# Side-chain replacements in a minibinder against DecR

A tyrosine projects from a helix of the DNA-binding transcriptional activator DecR, beside an exposed strand edge, offering a partner both an aromatic ring and a hydroxyl group. Here we compare variants of a 77-residue minibinder modelled against that surface. Every structure and outcome is a computed prediction, with no binding measurement behind it.

Target sequence: MTDLATVHVSDSRRLDAIDRKILTVLQEDASLSVAEIGDRVGLSSTPCWKRIQRLEADGVILRRVALVDQNKIGLGISVFVSVESADHSEAWLRKFADAVSAMPEVMEFYRMAGDVDYMLRVVVADMQAYDVFYKKLISAVPLKNVTSRFAMEKIKSVTALPVPPA

Starting binder: GPGDRFYLLKIKQKFKKVGGEEEVPLRQEFVYNANSKADLQLVKQLKEFVASHKEFMEENGWKLIEFKETATEVDLN

The two are predicted to dock like this:
């Protein structure tokens, strides 16, 4: 008997070359059937399906979603917002993180190393919508510095991760 | 293109809490093409937004203690 909990945590998360090909194919087009994925990675349907199930169960595949063009649904403004907090206590930082994470305008939210405490990517329809969001943001915590940098052009924005080789 | 003139607009408003020592700068940084009518309209809207949140801050117990606006040409060609 192996210690399946310990060994499984360290070894079962190890991806082989076929797993890596599956992840690449799925990130490009998740609408493919199991048979189509298998054809591309050199598996019949059953072993391909089993691998996908394991990748999902292990949390390697988080979920499957449609990608939407933000401009075609009227979200024409993207803003990168730098935040410095006046209060660095863990309790206040957690409350700020919880509040901002609940804001649907916030697409990405990072705690930063260096002079800036947080970085947000915010999408809104127009400047009036940004004003509404901005008032919520600056009211949420005691802030030391807030800088909005408006994105001029989205030159590259991809969701597919470059899967490292085995 | 070669005929375009790009400017980095920086607007800083520093607020101080009435009855306290807290100070907070609020900054907006926006690059615009001076030959673009759409960009100039966005600059106008940005300045309206800046005025709107100044009113909001003052209504919520803050006083504007510093205002700085600069537009500096940048080379993006």
């Amino acid at each position: 008997m192996t210690d399946l909990a310990t060994v499984h945590v360290s070894d079962s998360r190890r991806l082989d070359a076929i797993d890596r090909k599956i992840l690449t194919v799925l990130q490009e087009d998740a609408s493919l059937s199991v048979a189509e994925i298998g054809d591309r990675v050199g598996l019949s349907s059953t072993p391909c399906w089993k691998r996908i199930q394991r990748l999902e169960a292990d949390g390697v595949i988080l979920r499957r979603v449609a990608l939407v063009d933000q401009n075609k649904i009227g979200l024409g403004i993207s803003v990168f917002v730098s935040v410095e907090s006046a209060d660095h206590s863990e309790a206040w930082l957690r409350k700020f993180a919880d509040a901002v994470s609940a804001m649907p305008e916030v697409m990405e939210f990072y705690r930063m190393a260096g002079d800036v405490d947080y970085m947000l990517r915010v999408v809104v329809a127009d400047m009036q919508a940004y004003d509404v969001f901005y008032k919520k943001l600056i009211s949420a915590v005691p802030l030391k510095n807030v800088t909005s940098r408006f994105a001029m052009e989205k030159i590259k924005s991809v969701t597919a991760l470059p899967v490292p080789p085995a | 293109g070669p005929g375009d003139r790009f400017y980095l607009l920086k607007i800083k408003q520093k607020f101080k809490k009435v009855g306290g020592e807290e100070e907070v700068p609020l900054r907006q940084e926006f690059v615009y093409n001076a030959n673009s009518k759409a960009d100039l309209q966005l600059v106008k809207q940005l300045k309206e937004f800046v005025a709107s949140h100044k009113e909001f801050m003052e209504e919520n117990g803050w006083k504007l203690i510093e205002f700085k606006e600069t537009a500096t040409e940048v080379d993006l060609n």

In the starting model, the binder's second strand pairs with the target strand through backbone hydrogen bonds to V146, S148 and F150. The binder's first helix lies against the target helix carrying M127, I138 and that tyrosine, Y134. All target residues named here are numbered 127 or above, and lower numbers belong to the binder.

Each mutant is made from the best design so far, the incumbent, and compared with it.

## Q45D

What happens when a glutamine on the binder's helix becomes aspartate?

Result: Q45D is expected to enhance affinity, and the mutant becomes the incumbent. Both side chains rest against target M127, while binder F49 loses its contact with that methionine. Aspartate is shorter and negatively charged, but it finds no new partner, so the contacts leave the gain unexplained.

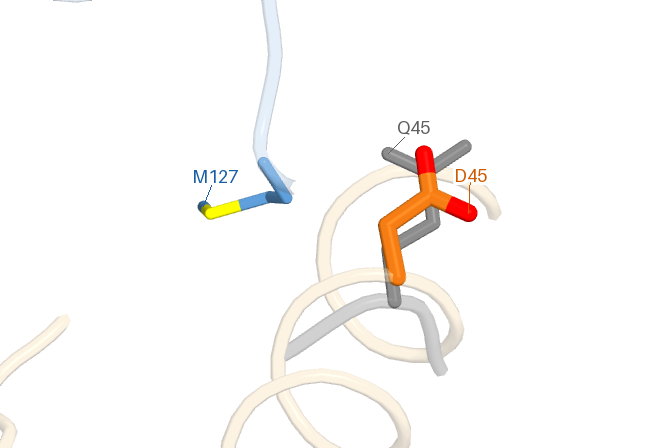
Q45D beside target M127, with the old side chain in gray, the new one in orange and target residues in blue. The close-ups each come from a single predicted structure, whose polar contacts are dashed; the description keeps to bonds found in a majority of the models.

## F30M

How does methionine compare with phenylalanine on the binder's pairing strand?

Result: F30M leaves predicted affinity about the same, so the incumbent stays. The ring touches target M127 and F150, whereas methionine touches F150 and M152. Binder F6 and V31 lose M152, and S52 loses its hydrogen bond to K135, while F49 gains M127 and H53 gains I138. These exchanges may roughly cancel.

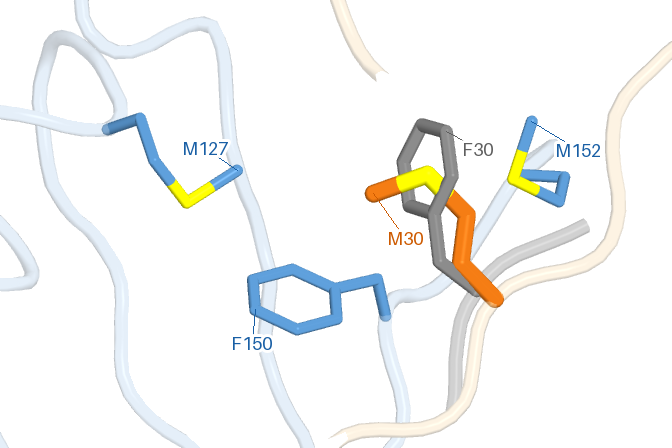
F30M with target M127, F150 and M152.

## Q28I

What does isoleucine do in the middle of the same strand?

Result: Q28I is expected to reduce affinity sharply and is set aside. Binder Q28 donates or accepts hydrogen bonds with target Y134 and S148, linking the target's helix and strand. Isoleucine's side chain cannot make those bonds, a plausible cause, although the mutant's placement is too uncertain for its contacts to be read.

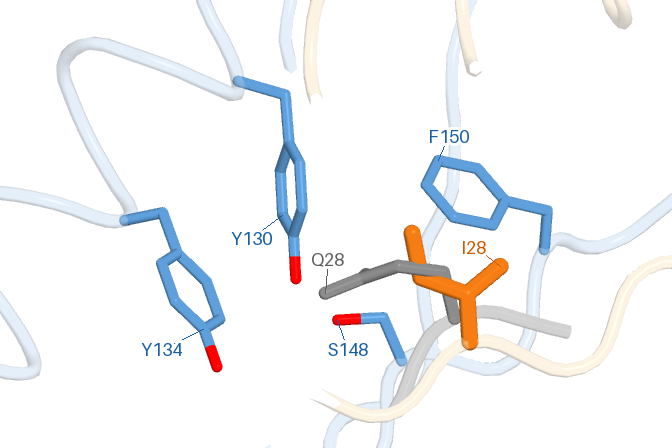
Q28I with target Y130, Y134, S148 and F150.

## V24K

What if binder V24, near the beginning of the paired stretch, becomes lysine?

Result: A large drop in affinity is predicted for V24K, and valine stays. Valine lies against target K144, while the new lysine only grazes I138, L143 and K144. Binder H53 takes over from M57 against I138, and L76 leaves M152. Placing a positive charge beside a target lysine is probably unfavorable, as is giving up a residue well suited to strands.

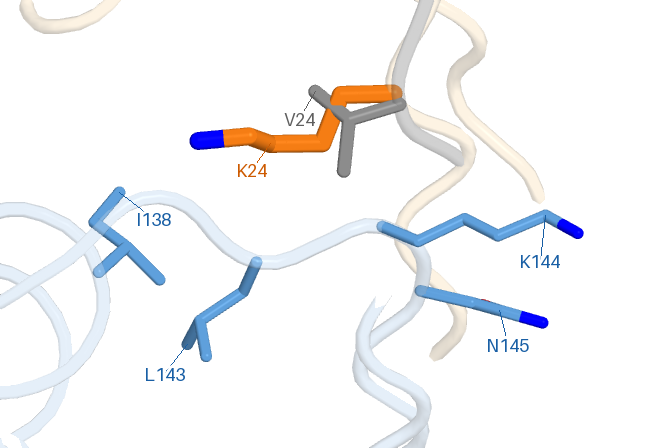
V24K with target I138, L143, K144 and N145.

## F30L

Does it matter if the binder's ring at position 30 gives way to leucine?

Result: F30L is expected to make little difference to affinity and is not kept. Leucine retains target F150 but loses M127, which binder L42 now contacts. An aromatic ring appears to be dispensable here.

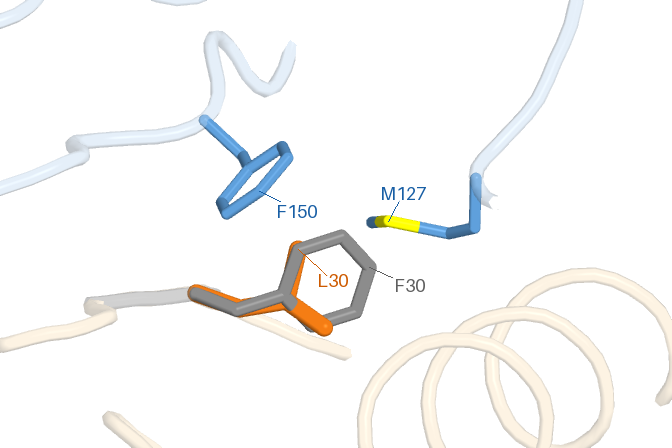
F30L with target M127 and F150.

## V24R

How does arginine fare at binder position 24?

Result: V24R is expected to reduce affinity greatly, leaving the incumbent in place. Arginine trades valine's contact with target K144 for a hydrogen bond to the backbone of L143. Binder P25 loses its backbone bond to V146, and L26 and M57 lose I138, though H53 gains it. As with lysine, a long, positive side chain seems to unsettle this end of the interface.

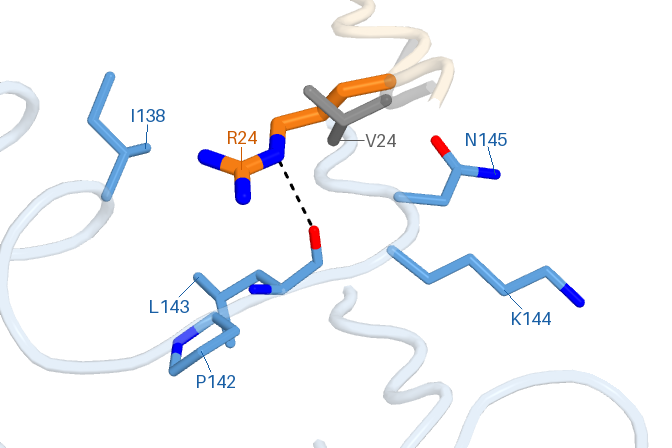
V24R with target I138, P142, L143, K144 and N145.

## P25T

What follows when the proline in the binder's pairing strand becomes threonine?

Result: Predicted affinity rises with P25T, and the incumbent is now P25T+Q45D. Proline touches target N145 and makes a backbone hydrogen bond with V146. Threonine gives up the N145 contact, keeps the V146 bond and adds a backbone bond with K144. Unlike proline it has a backbone NH to donate, so the gain probably comes from extending the strand pairing.

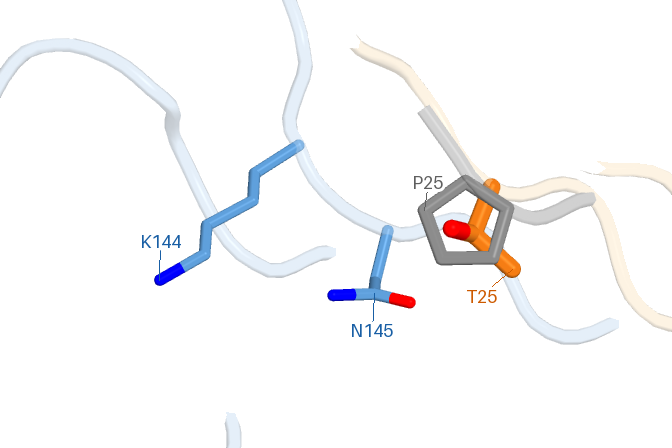
P25T with target K144 and N145.

## F49W

What is the effect of a larger aromatic group on the binder's helix?

Result: F49W is expected to leave affinity essentially unchanged, so phenylalanine stays. Tryptophan keeps the contacts with target Y130, D131 and Y134, reaches M127 and forms a hydrogen bond to D131. Losses elsewhere may offset this: binder L26 leaves I138, L46 leaves M127, and S52 no longer bonds to K135.

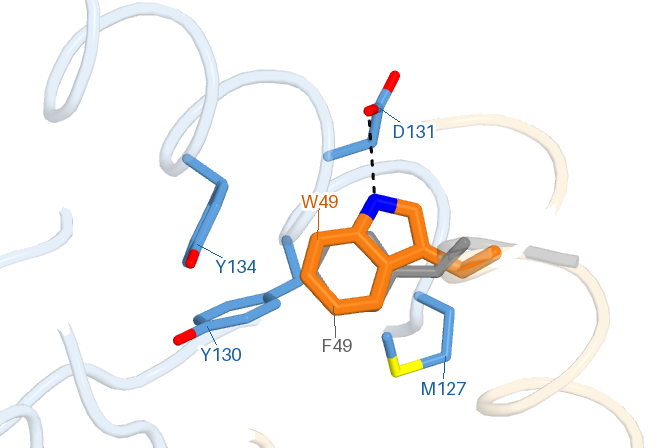
F49W with target M127, Y130, D131 and Y134.

## Q28L

How does leucine, close to glutamine in size, behave at binder position 28?

Result: Q28L is expected to reduce affinity and is dropped. The hydrogen bonds to target Y134 and S148 disappear, and leucine merely brushes S148 and F150. Neighboring binder E29 also loses its contact with T147. Similar bulk is apparently no substitute for the amide.

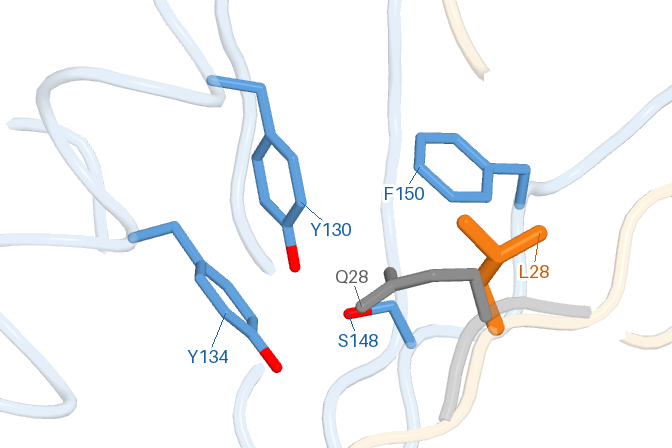
Q28L with target Y130, Y134, S148 and F150.

## F30M on P25T+Q45D

What does methionine at binder position 30 do with T25 present?

Result: This time F30M is expected to enhance affinity, making P25T+F30M+Q45D the incumbent. Here phenylalanine contacts only target F150. Methionine keeps F150 and adds M152, which binder F6 gives up.

The same replacement reaches M152 in the earlier mutant without a predicted benefit, so that contact alone cannot be the explanation. The difference may be that less is sacrificed here, since the ring has no M127 contact to lose.

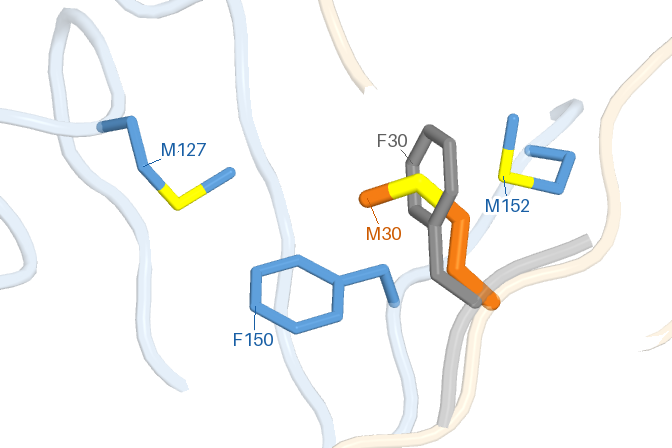
F30M with target M127, F150 and M152.

## Q28H

What about a different polar side chain, histidine, at binder position 28?

Result: Q28H lowers predicted affinity, and glutamine remains. The ring sits against target Y134 and S148 and keeps a hydrogen bond to S148, but the bond to Y134 is gone. Binder M57 also loses I138. This suggests that touching the tyrosine is worth less than bonding to it.

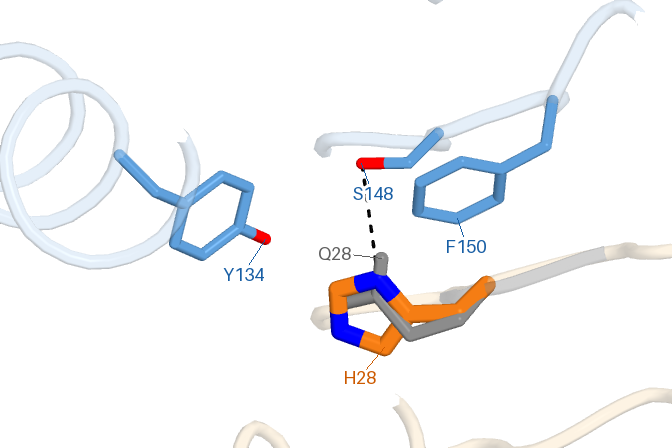
Q28H with target Y134, S148 and F150.

## D45Q

What happens if binder position 45 returns to glutamine?

Result: D45Q is expected to reduce affinity, so aspartate is retained. Either residue contacts target M127. Elsewhere, binder V24 loses L143, F49 loses M127, and H53 replaces M57 against I138. The preference for aspartate thus holds in both backgrounds, though its own contacts still do not show why.

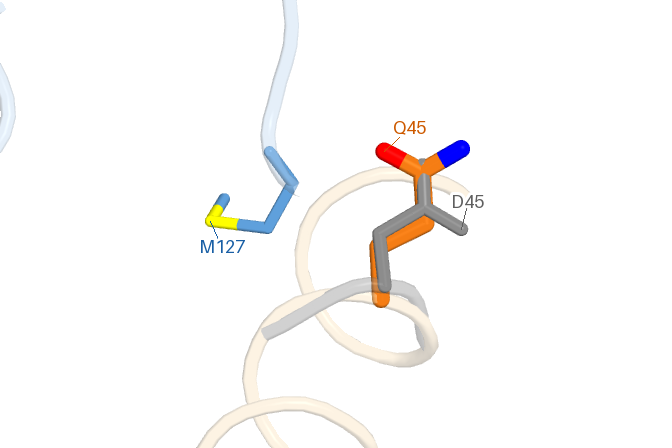
D45Q with target M127.

## M30L

How does leucine compare directly with methionine at binder position 30?

Result: No appreciable change in affinity is expected from M30L, and the incumbent keeps methionine. Leucine holds target F150 and releases M152, which binder F6 picks up again. The binder seems able to cover M152 from either position.

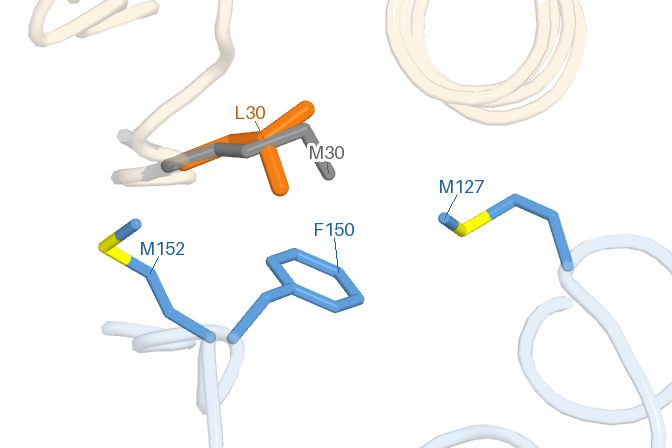
M30L with target M127, F150 and M152.

## Q28M

What does the flexible side chain of methionine do at binder position 28?

Result: Q28M is expected to reduce affinity by a wide margin and is discarded. Methionine lies against target Y134 and F150 but lacks glutamine's hydrogen bonds to Y134 and S148, and binder M57 loses I138. Covering the target's hydroxyl groups without supplying a good partner may cost more than the nonpolar contact returns.

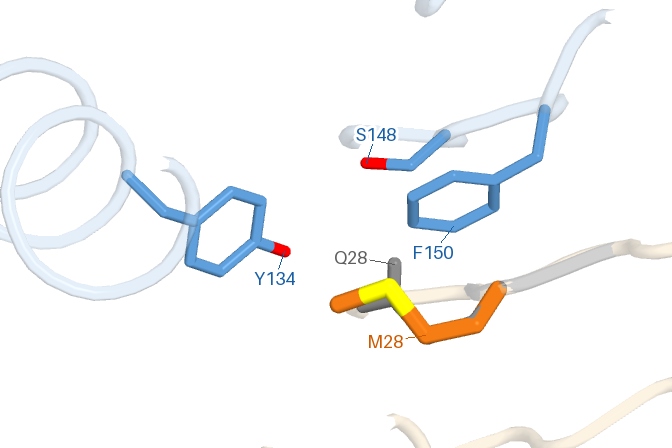
Q28M with target Y134, S148 and F150.

## V24I

What comes of enlarging binder V24 by a single carbon?

Result: Predicted affinity holds about steady with V24I, so valine stays. In this incumbent valine contacts target L143 and K144, while isoleucine contacts only L143. Both are uncharged, beta-branched and comfortable in strands, which may be why isoleucine is tolerated where lysine and arginine are not.

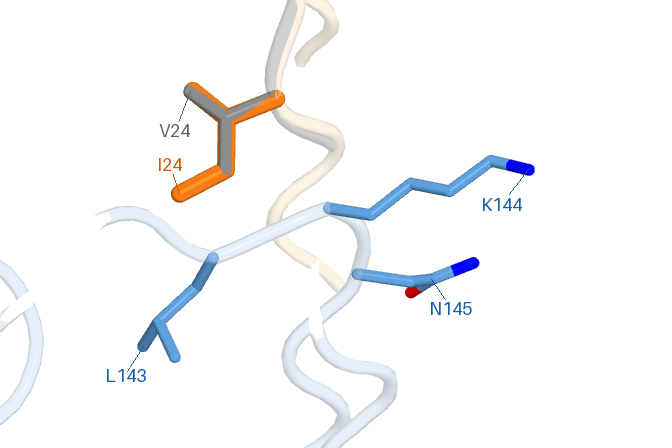
V24I with target L143, K144 and N145.

## Q28L on P25T+F30M+Q45D

How does leucine at binder position 28 fare with M30 nearby?

Result: Here Q28L is expected to reduce affinity steeply, and the incumbent stands. Leucine settles against target F150, with no hydrogen bonds to Y134 or S148. Binder V24 loses L143, E29 loses T147 and M57 loses I138. The missing bonds are again the likely cause, perhaps compounded by these wider losses.

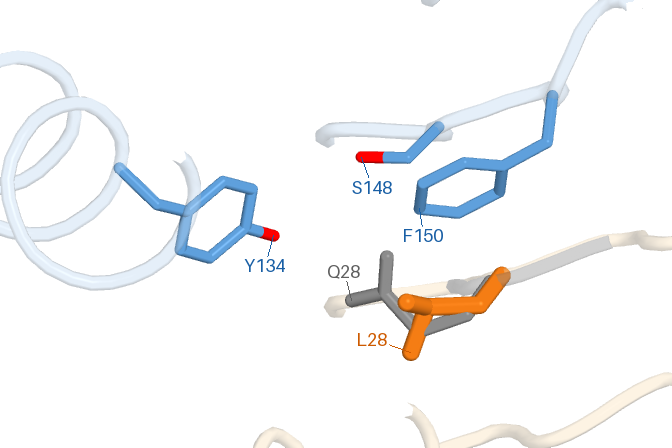
Q28L with target Y134, S148 and F150.

## E23D

Does the length of the acidic side chain at binder position 23 matter?

Result: E23D is expected to leave affinity much as it is and is not carried forward. Glutamate only skims target L143 and K144, whereas aspartate forms a salt bridge with K144. Ion pairs at the rim of an interface compete with water, which may explain why this one adds so little.

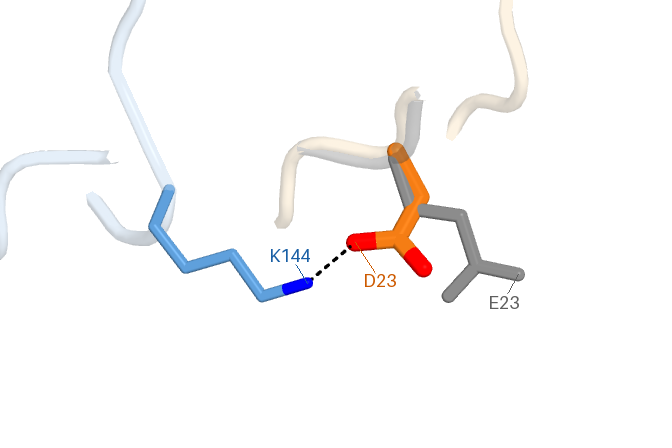
E23D with target K144.

## M57I

What if M57 on the binder's helix becomes isoleucine?

Result: M57I is about level with the incumbent in predicted affinity, so methionine remains. Both residues contact target I138. Binder F56 loses I138 and V24 loses L143, while F6 gains M152. Either hydrophobic side chain appears adequate at this spot.

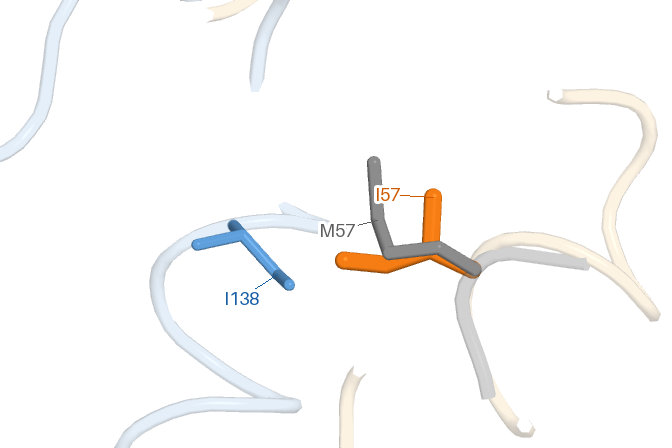
M57I with target I138.

## P25T+F30M+Q45D

The best design of the series combines P25T+F30M+Q45D, which together are expected to enhance affinity greatly over the starting binder.

Final binder: GPGDRFYLLKIKQKFKKVGGEEEVTLRQEMVYNANSKADLQLVKDLKEFVASHKEFMEENGWKLIEFKETATEVDLN

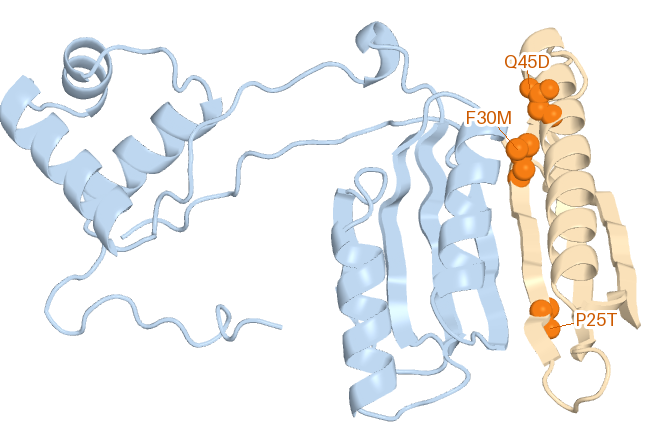
The whole final complex, with the target in pale blue, the binder in pale orange and the side chains of P25T+F30M+Q45D as orange spheres.

## What DecR wants from a binder

The predictions favor a binder strand that pairs along target K144 to F150, through the backbones of binder T25, R27 and E29. Threonine is preferred to proline at position 25, probably for its free backbone NH. In the final model, binder R27 also hydrogen-bonds to N145 and E29 forms a salt bridge with R149, though neither is varied here.

The clearest side-chain preference is glutamine at binder position 28, bridging target Y134 and S148. Isoleucine, leucine, methionine and even histidine all lower predicted affinity. At position 24 the models favor valine or isoleucine, and argue strongly against lysine or arginine beside target K144.

The other hydrophobic positions tested are more forgiving. Binder position 30 covers target F150, with methionine favored over phenylalanine in one background and leucine comparable to each where tried. Position 49 accepts phenylalanine or tryptophan against the target helix, and position 57 accepts methionine or isoleucine against I138. At position 45, beside target M127, the predictions favor aspartate over glutamine for reasons the contacts do not reveal.